The target is dephospho-CoA kinase from the Terrabacteria group.

Target sequence: MDKQIFIINGSGGVGKDTFVEFVSTELNDLFKKFHTVINFSSVDKVKEIAREIGWNGKKSEKDRKFLSDLKILTSEYCDMPFESMKSKVAEFMKDEESRFLFLHIREPKEIARAVKEFDAKTLLIIRNSVKHITSNMADENVFNYNYDFIIDNSGTKEELNGKAKDFVQEVIDSE

Starting minibinder sequence: MEIEYDGWLVKVKDLKDRSGKPLQVLLFYPIDPETGEPDYKNMHVVLIDKADTEEELLEEVKKVVPEIVEEMKQ

Predicted structure:
């Protein structure tokens, strides 16, 4: 099985990291390895820089504005968030054990750019948001993209694990 | 596409699953009765198989709205 790059998206709290963890467990078991999946966010470098400046991890309105402005500034100056993804992809391609890379990208234009650059597949996680609605996580733009895979996480953790196993099998079968 | 029903604005997005099966994501926003404006900060997301007709879509919306209202009481 060759390497695959996935872009994963979904509103906050839909279980993106939990899904990736279940995929990682299944793929590790299948290949008898421990580190077959790499999970990376397009804004990890932005947050790292923010912490060096003085951000303490809080999510107040001031903090959110700071993070947003920093992402915009670093994008305009040197394309930092995208360049950090390119570096992670290069690391992934050299890693002998890793099989899947998940890139967390929220904005449709950034998703389209990453698909073109990395030949990535796209994955949307959806959860009935009645219990998890927050005003800052409700971004309808997440749904303004035509994803290759759609995973409904409105059920239990066990059901999501089953969908992760099916996803792994489907990807393997399509090779 | 947008639907208003029983004090809710519903936006409809067409999607496909991995086998090409047509799906719809329904985005439900409560409408403030005093201002008449949707509360875009309070979005509820529901995934369905794509309705064959607008009549069937409206039937799904009518079924889902009470379920959202009941969940909000928790």
């Amino acid at each position: 099985m060759d390497k695959q790059i996935f872009i994963i998206n979904g509103s906050g709290g839909v279980g993106k990291d939990t899904f990736v963890e279940f995929v990682s467990t299944e793929l590790n078991d299948l290949f008898k390895k421990f580190h077959t999946v790499i999970n990376f966010s397009s804004v990890d470098k932005v947050k790292e820089i923010a912490r060096e400046i003085g951000w303490n991890g809080k999510k107040s309105e001031k903090d959110r504005k700071f993070l947003s402005d920093l992402k915009i500034l670093t994008s305009e100056y040197c394309d930092m968030p995208f360049e950090s993804m390119k570096s992670k992809v290069a690391e992934f391609m050299k890693d002998e054990e890793s099989r899947f890379l998940f890139l967390h990208i929220r904005e449709p234009k950034e998703i389209a750019r990453a698909v073109k650059e990395f030949d990535a597949k796209t994955l949307l996680i959806i959860r009935n948001s009645v219990k998890h609605i927050t005003s800052n996580m409700a971004d309808e733009n997440v749904f303004n993209y035509n994803y290759d895979f759609i995973i409904d996480n409105s059920g239990t953790k066990e059901e999501l694990n089953g969908k992760a196993k099916d996803f792994v099998q489907e990807v393997i079968d399509s090779e | 596409m947008e639907i208003e029903y029983d004090g809710w604005l519903v936006k409809v997005k067409d999607l496909k699953d991995r086998s090409g099966k047509p799906l719809q994501v329904l985005l439900f926003y409560p409408i403030d009765p005093e201002t008449g404006e949707p509360d875009y900060k309070n979005m509820h997301v529901v995934l369905i198989d794509k309705a064959d007709t607008e009549e069937e879509l409206l039937e799904e919306v009518k079924k889902v709205v009470p379920e959202i209202v009941e969940e909000m009481k928790q």

All structures and outcomes here are computed predictions, and none has been checked by experiment.

What do the binder mutations Q24T in strand 3 and V46Q in strand 4 do? Predicted affinity increases. Neither original residue holds a steady contact, but the longer, polar Q46 reaches target N128, which may explain the gain, while T24 stays free. Both mutations enter the reference, the best design so far, on which each new step is built and judged.

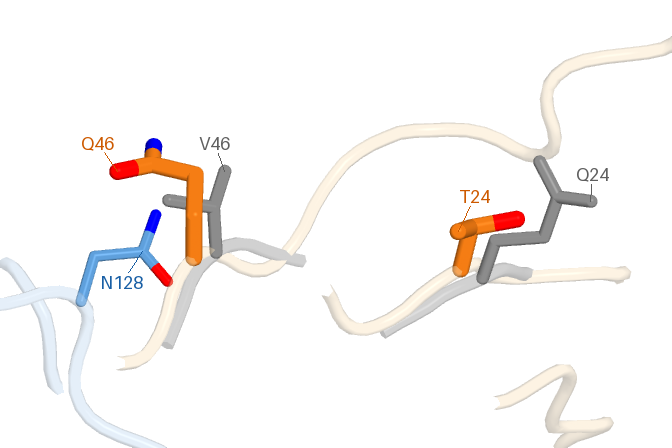
V46Q and Q24T are shown with target N128, with old side chains gray, new ones orange and target residues blue. The close-ups each come from a single predicted structure, whose polar contacts are dashed; the text counts only contacts that most of the models share.

How does the reference respond to V25F in strand 3 and I68M in the helix? The modelled interface deteriorates. Binder V25 rests on target F143, and I68 grazes target V130. Phenylalanine may be too bulky here, but the variant cannot be placed reliably, so the cause is uncertain.

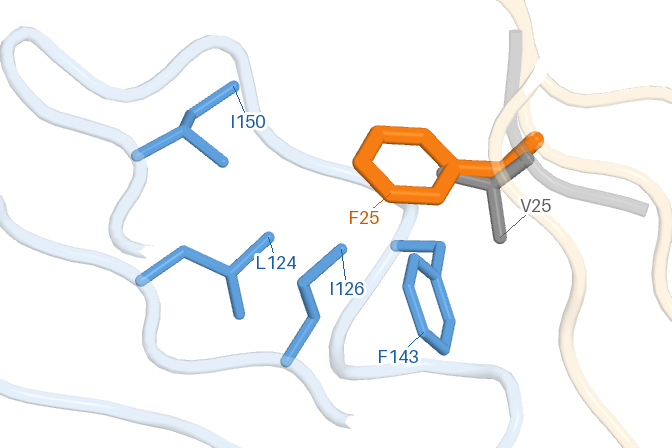
V25F is shown with target L124, I126, F143 and I150.

What about L27D in strand 3 with the loop mutation M43Y? This step is predicted to impair binding severely. Binder L27 lies against target E140 and F143, and M43 against target D139 and E140. No dependable pose emerges, though aspartate would plausibly be ill suited beside an acid and an aromatic ring.

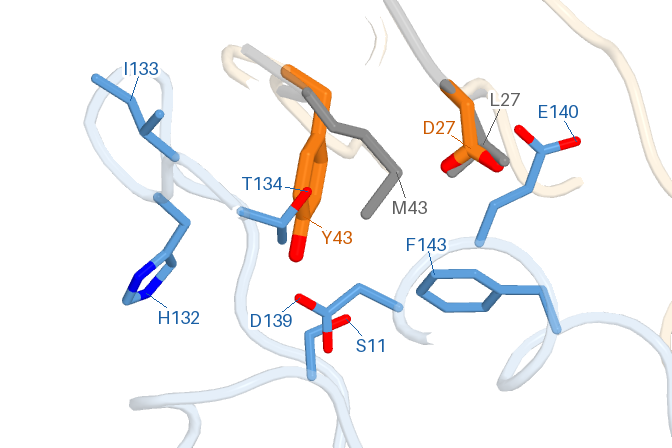
M43Y and L27D are overlaid on the earlier pose, near target D139, E140 and F143.

Suppose we make S19K in a loop and P22E in strand 3: what follows? The pair is computed to be favorable. Where serine had no lasting partner, K19 forms a salt bridge with target E170. Binder position 22 stays off the interface, so the new charge pair is the likelier cause. Both mutations join the reference.

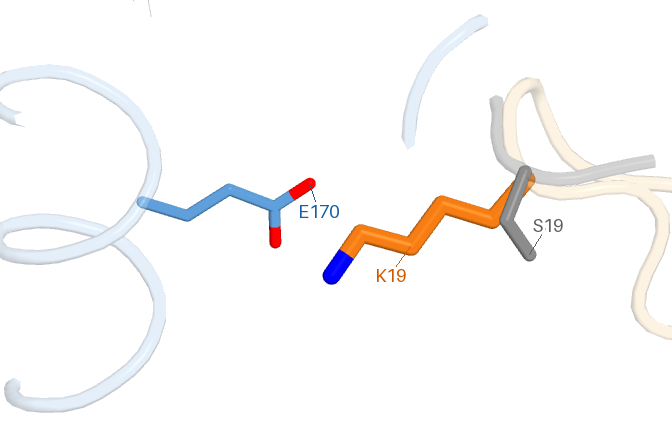
S19K is shown with target E170.

What comes of replacing two loop aspartates through D49H and D52L? The modelled interface improves, and both are carried forward. Neither aspartate engaged the target, and L52 does not either, but H49 lies against target D152 and hydrogen bonds to it. A hydrogen bond donor probably suits this acidic neighbor better than another acid. Binder V45 also gains a backbone hydrogen bond with target V130.

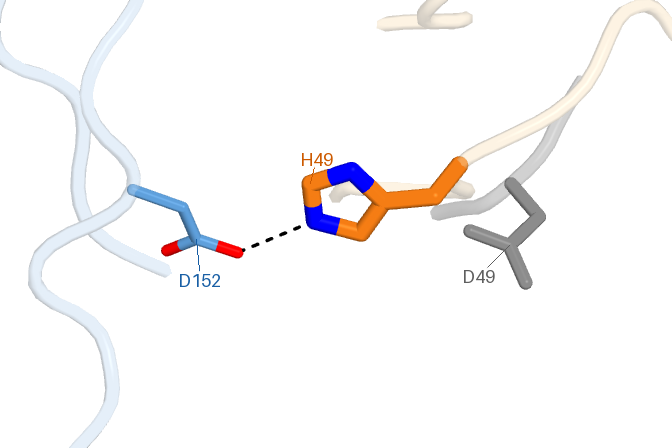
D49H is shown with target D152.

How do K11L in strand 2 and K19E fare? Predicted affinity decreases. L11 still touches target E140 but cannot keep lysine's salt bridge, while E19 puts a negative charge beside target E170, its former partner. Both changes plausibly spoil the charge match.

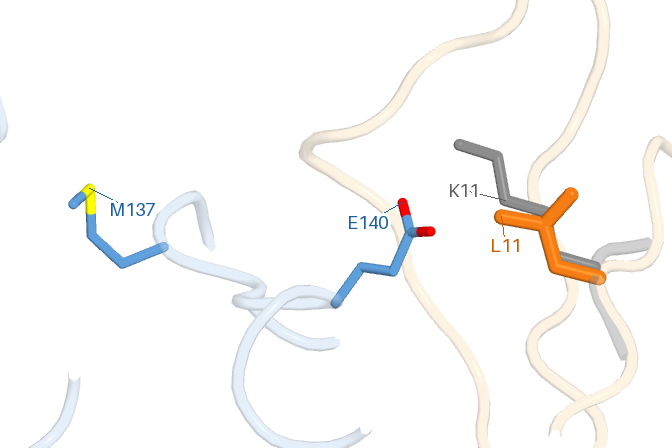
K11L is shown with target M137 and E140.

What happens with L15M in strand 2 and E71Q in the helix? They are predicted to destabilize the complex. Binder L15 sits on target F143 and I150, whereas methionine keeps I150 and trades F143 for target L124 and Y147. Q71 only brushes target K131, on which glutamate rested. Either change could be responsible.

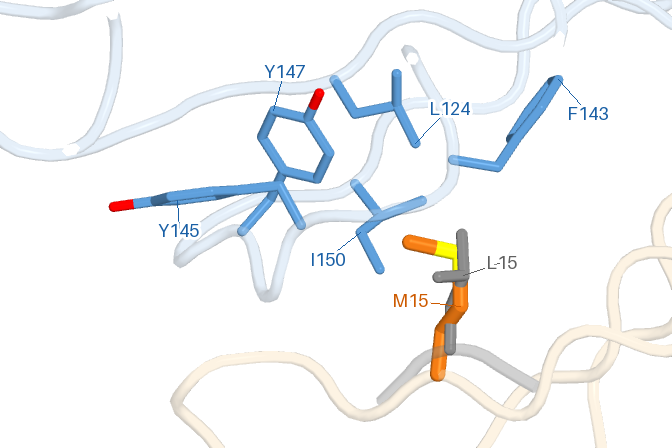
L15M is shown with target L124, F143, Y147 and I150.

And if L15A is paired with the loop mutation K41L? Predicted affinity decreases sharply. Alanine loses target F143 and scarcely reaches I150, probably leaving that hydrophobic patch poorly covered. Binder position 41 exchanges a salt bridge with target E61 for contact with target M137, and this step cannot separate the two effects.

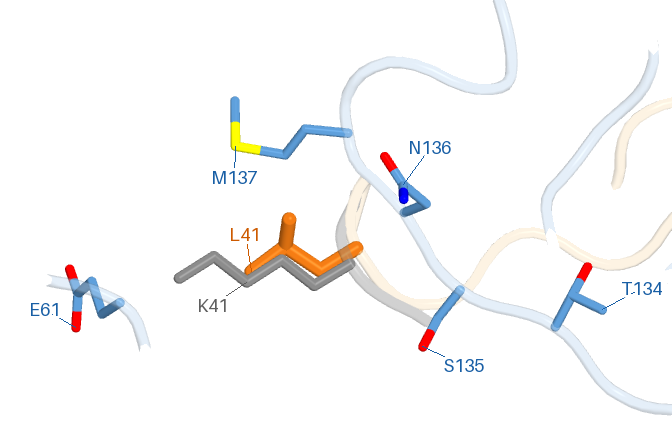
K41L is shown with target E61 and T134 through M137.

Where do L15K and K16L, neighbors in strand 2, lead? The modelled interface deteriorates greatly. K15 keeps target I150 and hydrogen bonds to the backbone of target F143 and Y145, but gives up leucine's packing against F143. Those bonds may not repay the cost of putting a charge on a nonpolar surface. Binder position 16 merely skims the target in either form.

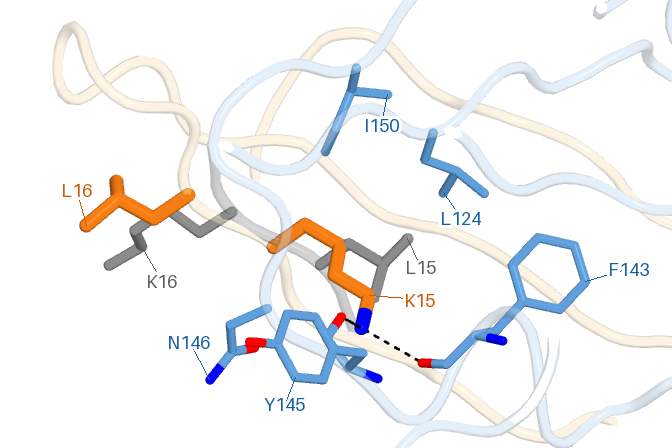
L15K and K16L are shown with target L124, F143, Y145 and I150.

What if E71Q comes with H49Q instead? The combination is computed to be unfavorable. Q49 retains the hydrogen bond to target D152 but lacks histidine's packing, while Q71 adds hydrogen bonds to the backbone of target V130 and K131. Losing the ring may matter, although E71Q could contribute, as it appears in both this setback and the one with L15M.

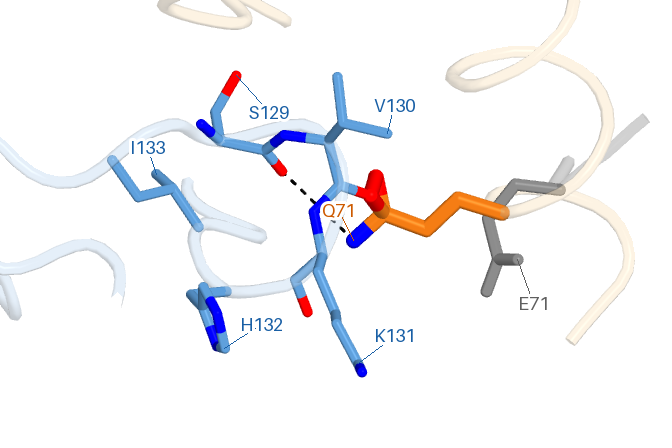
E71Q is shown with target S129 through I133.

How do H44M in strand 4 and I68F in the helix affect the design? They are predicted to impair binding. Methionine touches target S129 but cannot supply histidine's hydrogen bond to the backbone of target V130. F68 keeps isoleucine's contact with V130 and adds S129, so extra nonpolar contact apparently fails to compensate along this target loop.

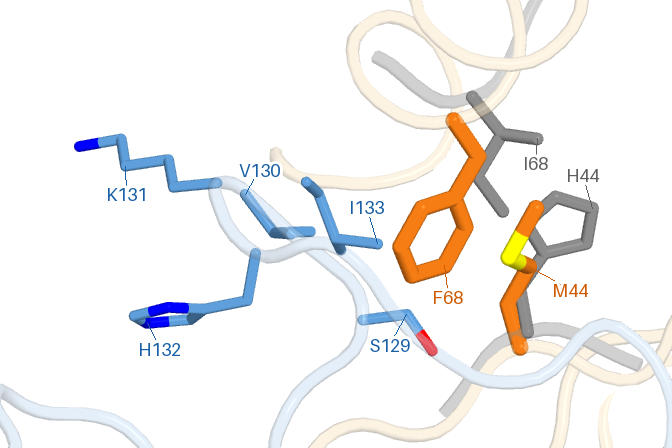
H44M and I68F are shown with target S129 through I133.

What results from D32N in a loop and V45P in strand 4? Predicted affinity decreases. Binder position 32 has no steady partner before or after. V45 pairs its backbone with target S129 and V130, whereas proline keeps only the S129 pairing. Its rigid ring and missing amide hydrogen probably suit this strand poorly.

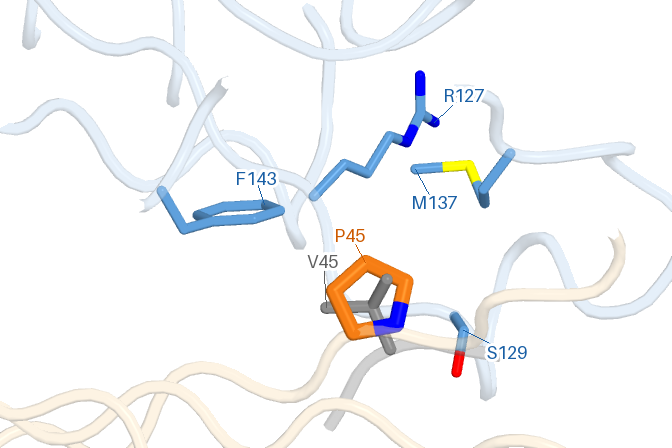
V45P is shown with target R127, S129, M137 and F143.

What of L23E and Y29L, both in strand 3? This step is predicted to destabilize the complex. Binder position 23 moves from target I126 to I150, bringing a charge against a hydrophobic side chain, and L29 loses tyrosine's hydrogen bond to target E140. Binder Y40 picks up a bond to E140, seemingly without making up the difference.

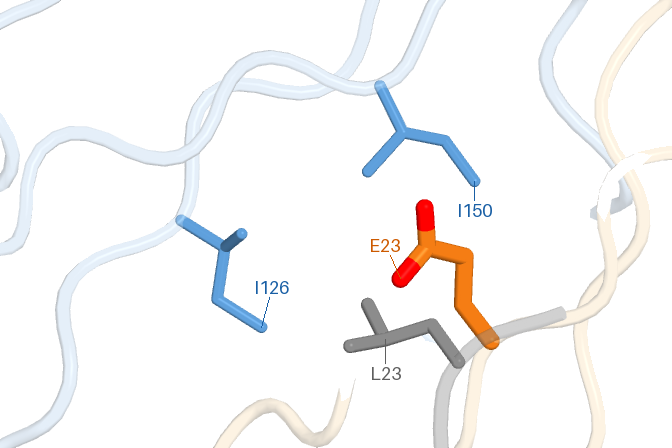
L23E is shown with target I126 and I150.

How does strand 2 take K11Y and D17N? The pair is computed to be strongly unfavorable. Tyrosine stays against target E140 without the salt bridge, and binder Y29 loses its hydrogen bond there too. N17 only grazes target I150, on which aspartate rested. Weaker polar pairing around E140 is a plausible contributor.

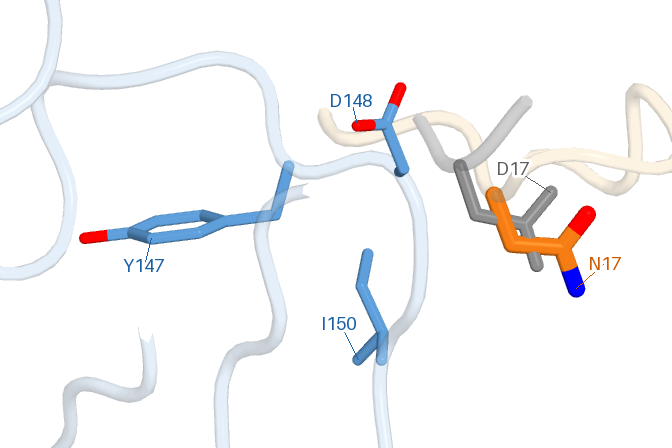
D17N is shown with target Y147, D148 and I150.

What is the effect of E4V in strand 1 with K41D? Predicted affinity is essentially unchanged, and the reference stays. Binder position 4 remains off the interface, while D41 loses the salt bridge to target E61 and lightly brushes target S135, N136 and A138. That bridge looks dispensable, which points to L15A as the likelier problem in its earlier pairing with K41L.

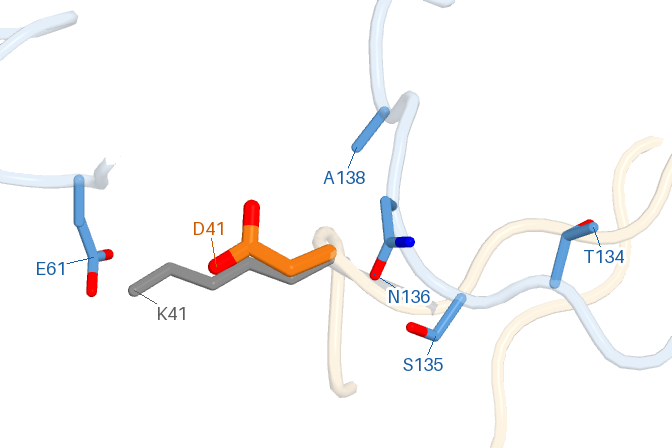
K41D is shown with target E61, S135, N136 and A138.

What happens when K11L is combined with Y29N? The modelled interface deteriorates. L11 still touches target E140, but lysine's salt bridge and tyrosine's hydrogen bond both disappear, and the shorter N29 finds no partner. This again suggests that E140 prefers charged and polar company.

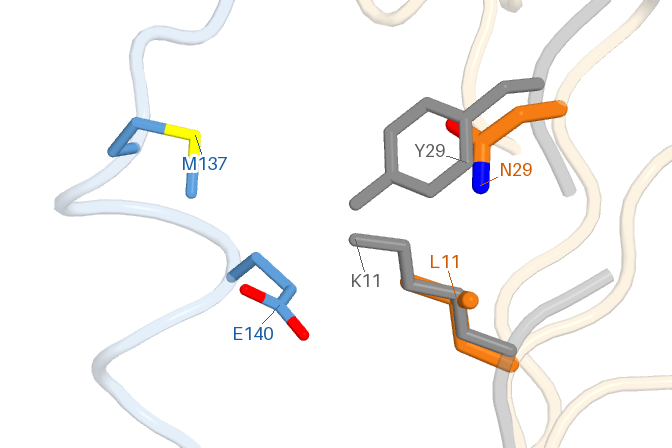
K11L and Y29N are shown with target M137 and E140.

How do D17S and M43H compare with the reference? They are predicted to impair binding markedly. Serine preserves the contact with target I150, but histidine leaves target E140, where methionine lay, and only skims target T134, N136 and D139. Lost methionine packing may be to blame, though binder R18 also loses a salt bridge with target E170.

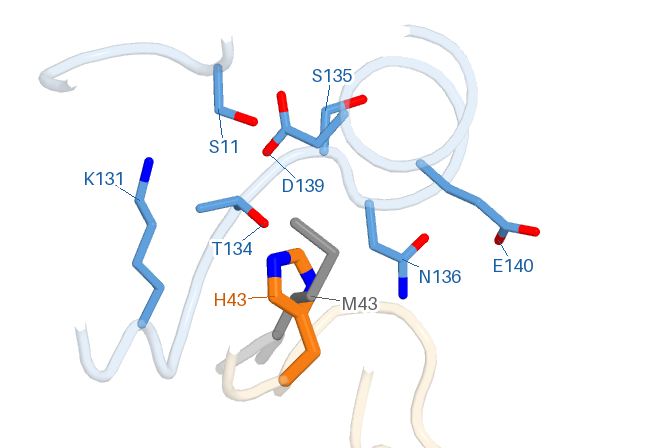
M43H is shown with target T134, N136, D139 and E140.

What do R18M in a loop and L47V in strand 4 bring? Predicted affinity decreases. Binder R18 bridges to target E170 and pairs its backbone with target D148. Methionine instead pairs with target I150 and lies against I151, K163, D166 and F167. The smaller V47 keeps target I126 but trades R127 and N128 for D152. Binder K19 also switches from target E170 to D166, so losing both bridges to E170 may outweigh the new contacts.

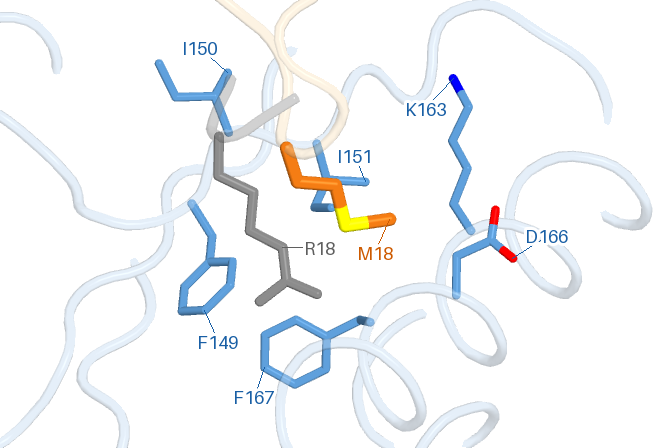
R18M is shown with the old binder overlaid on the new pose, near target I150, I151, K163, D166 and F167.

The best design overall carries Q24T, V46Q, S19K, P22E, D49H and D52L. Its interface is modelled with confidence, and its predicted affinity is far above that of the start.

Final sequence: MEIEYDGWLVKVKDLKDRKGKELTVLLFYPIDPETGEPDYKNMHVQLIHKALTEEELLEEVKKVVPEIVEEMKQ

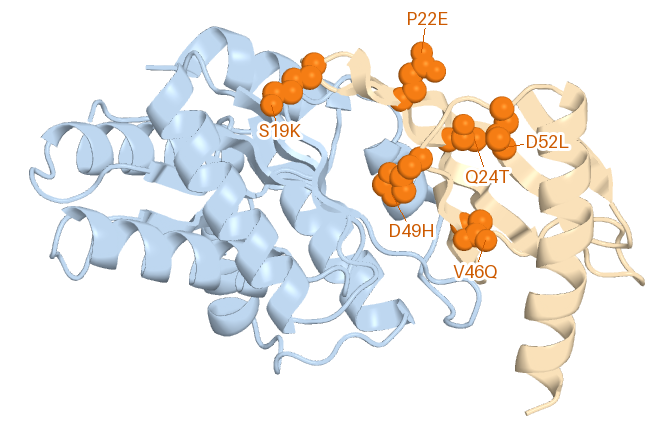
The whole final complex is shown with the target pale blue, the binder pale orange and side chains that differ from the start as orange spheres.

The predictions favor a binder that covers target F143, I150 and I126 with medium-sized aliphatic side chains, here L15, L23, V25, L27 and L47. Around this patch, they favor partners for the target's acids: binder K11, K13 and Y29 for E140, with M43 packed alongside, positive R18 and K19 for E170, and H49 for D152. Along the target loop from N128 to V130, they favor hydrogen bonds from binder H44, Q46 and the backbone of V45.

Because the mutations came in pairs, individual blame remains an inference. Still, the predictions argue against charges at binder positions 15, 23 and 27, shrinking L15, enlarging V25, rings in place of M43, proline at position 45, and removing the positive charges that face target E140 and E170.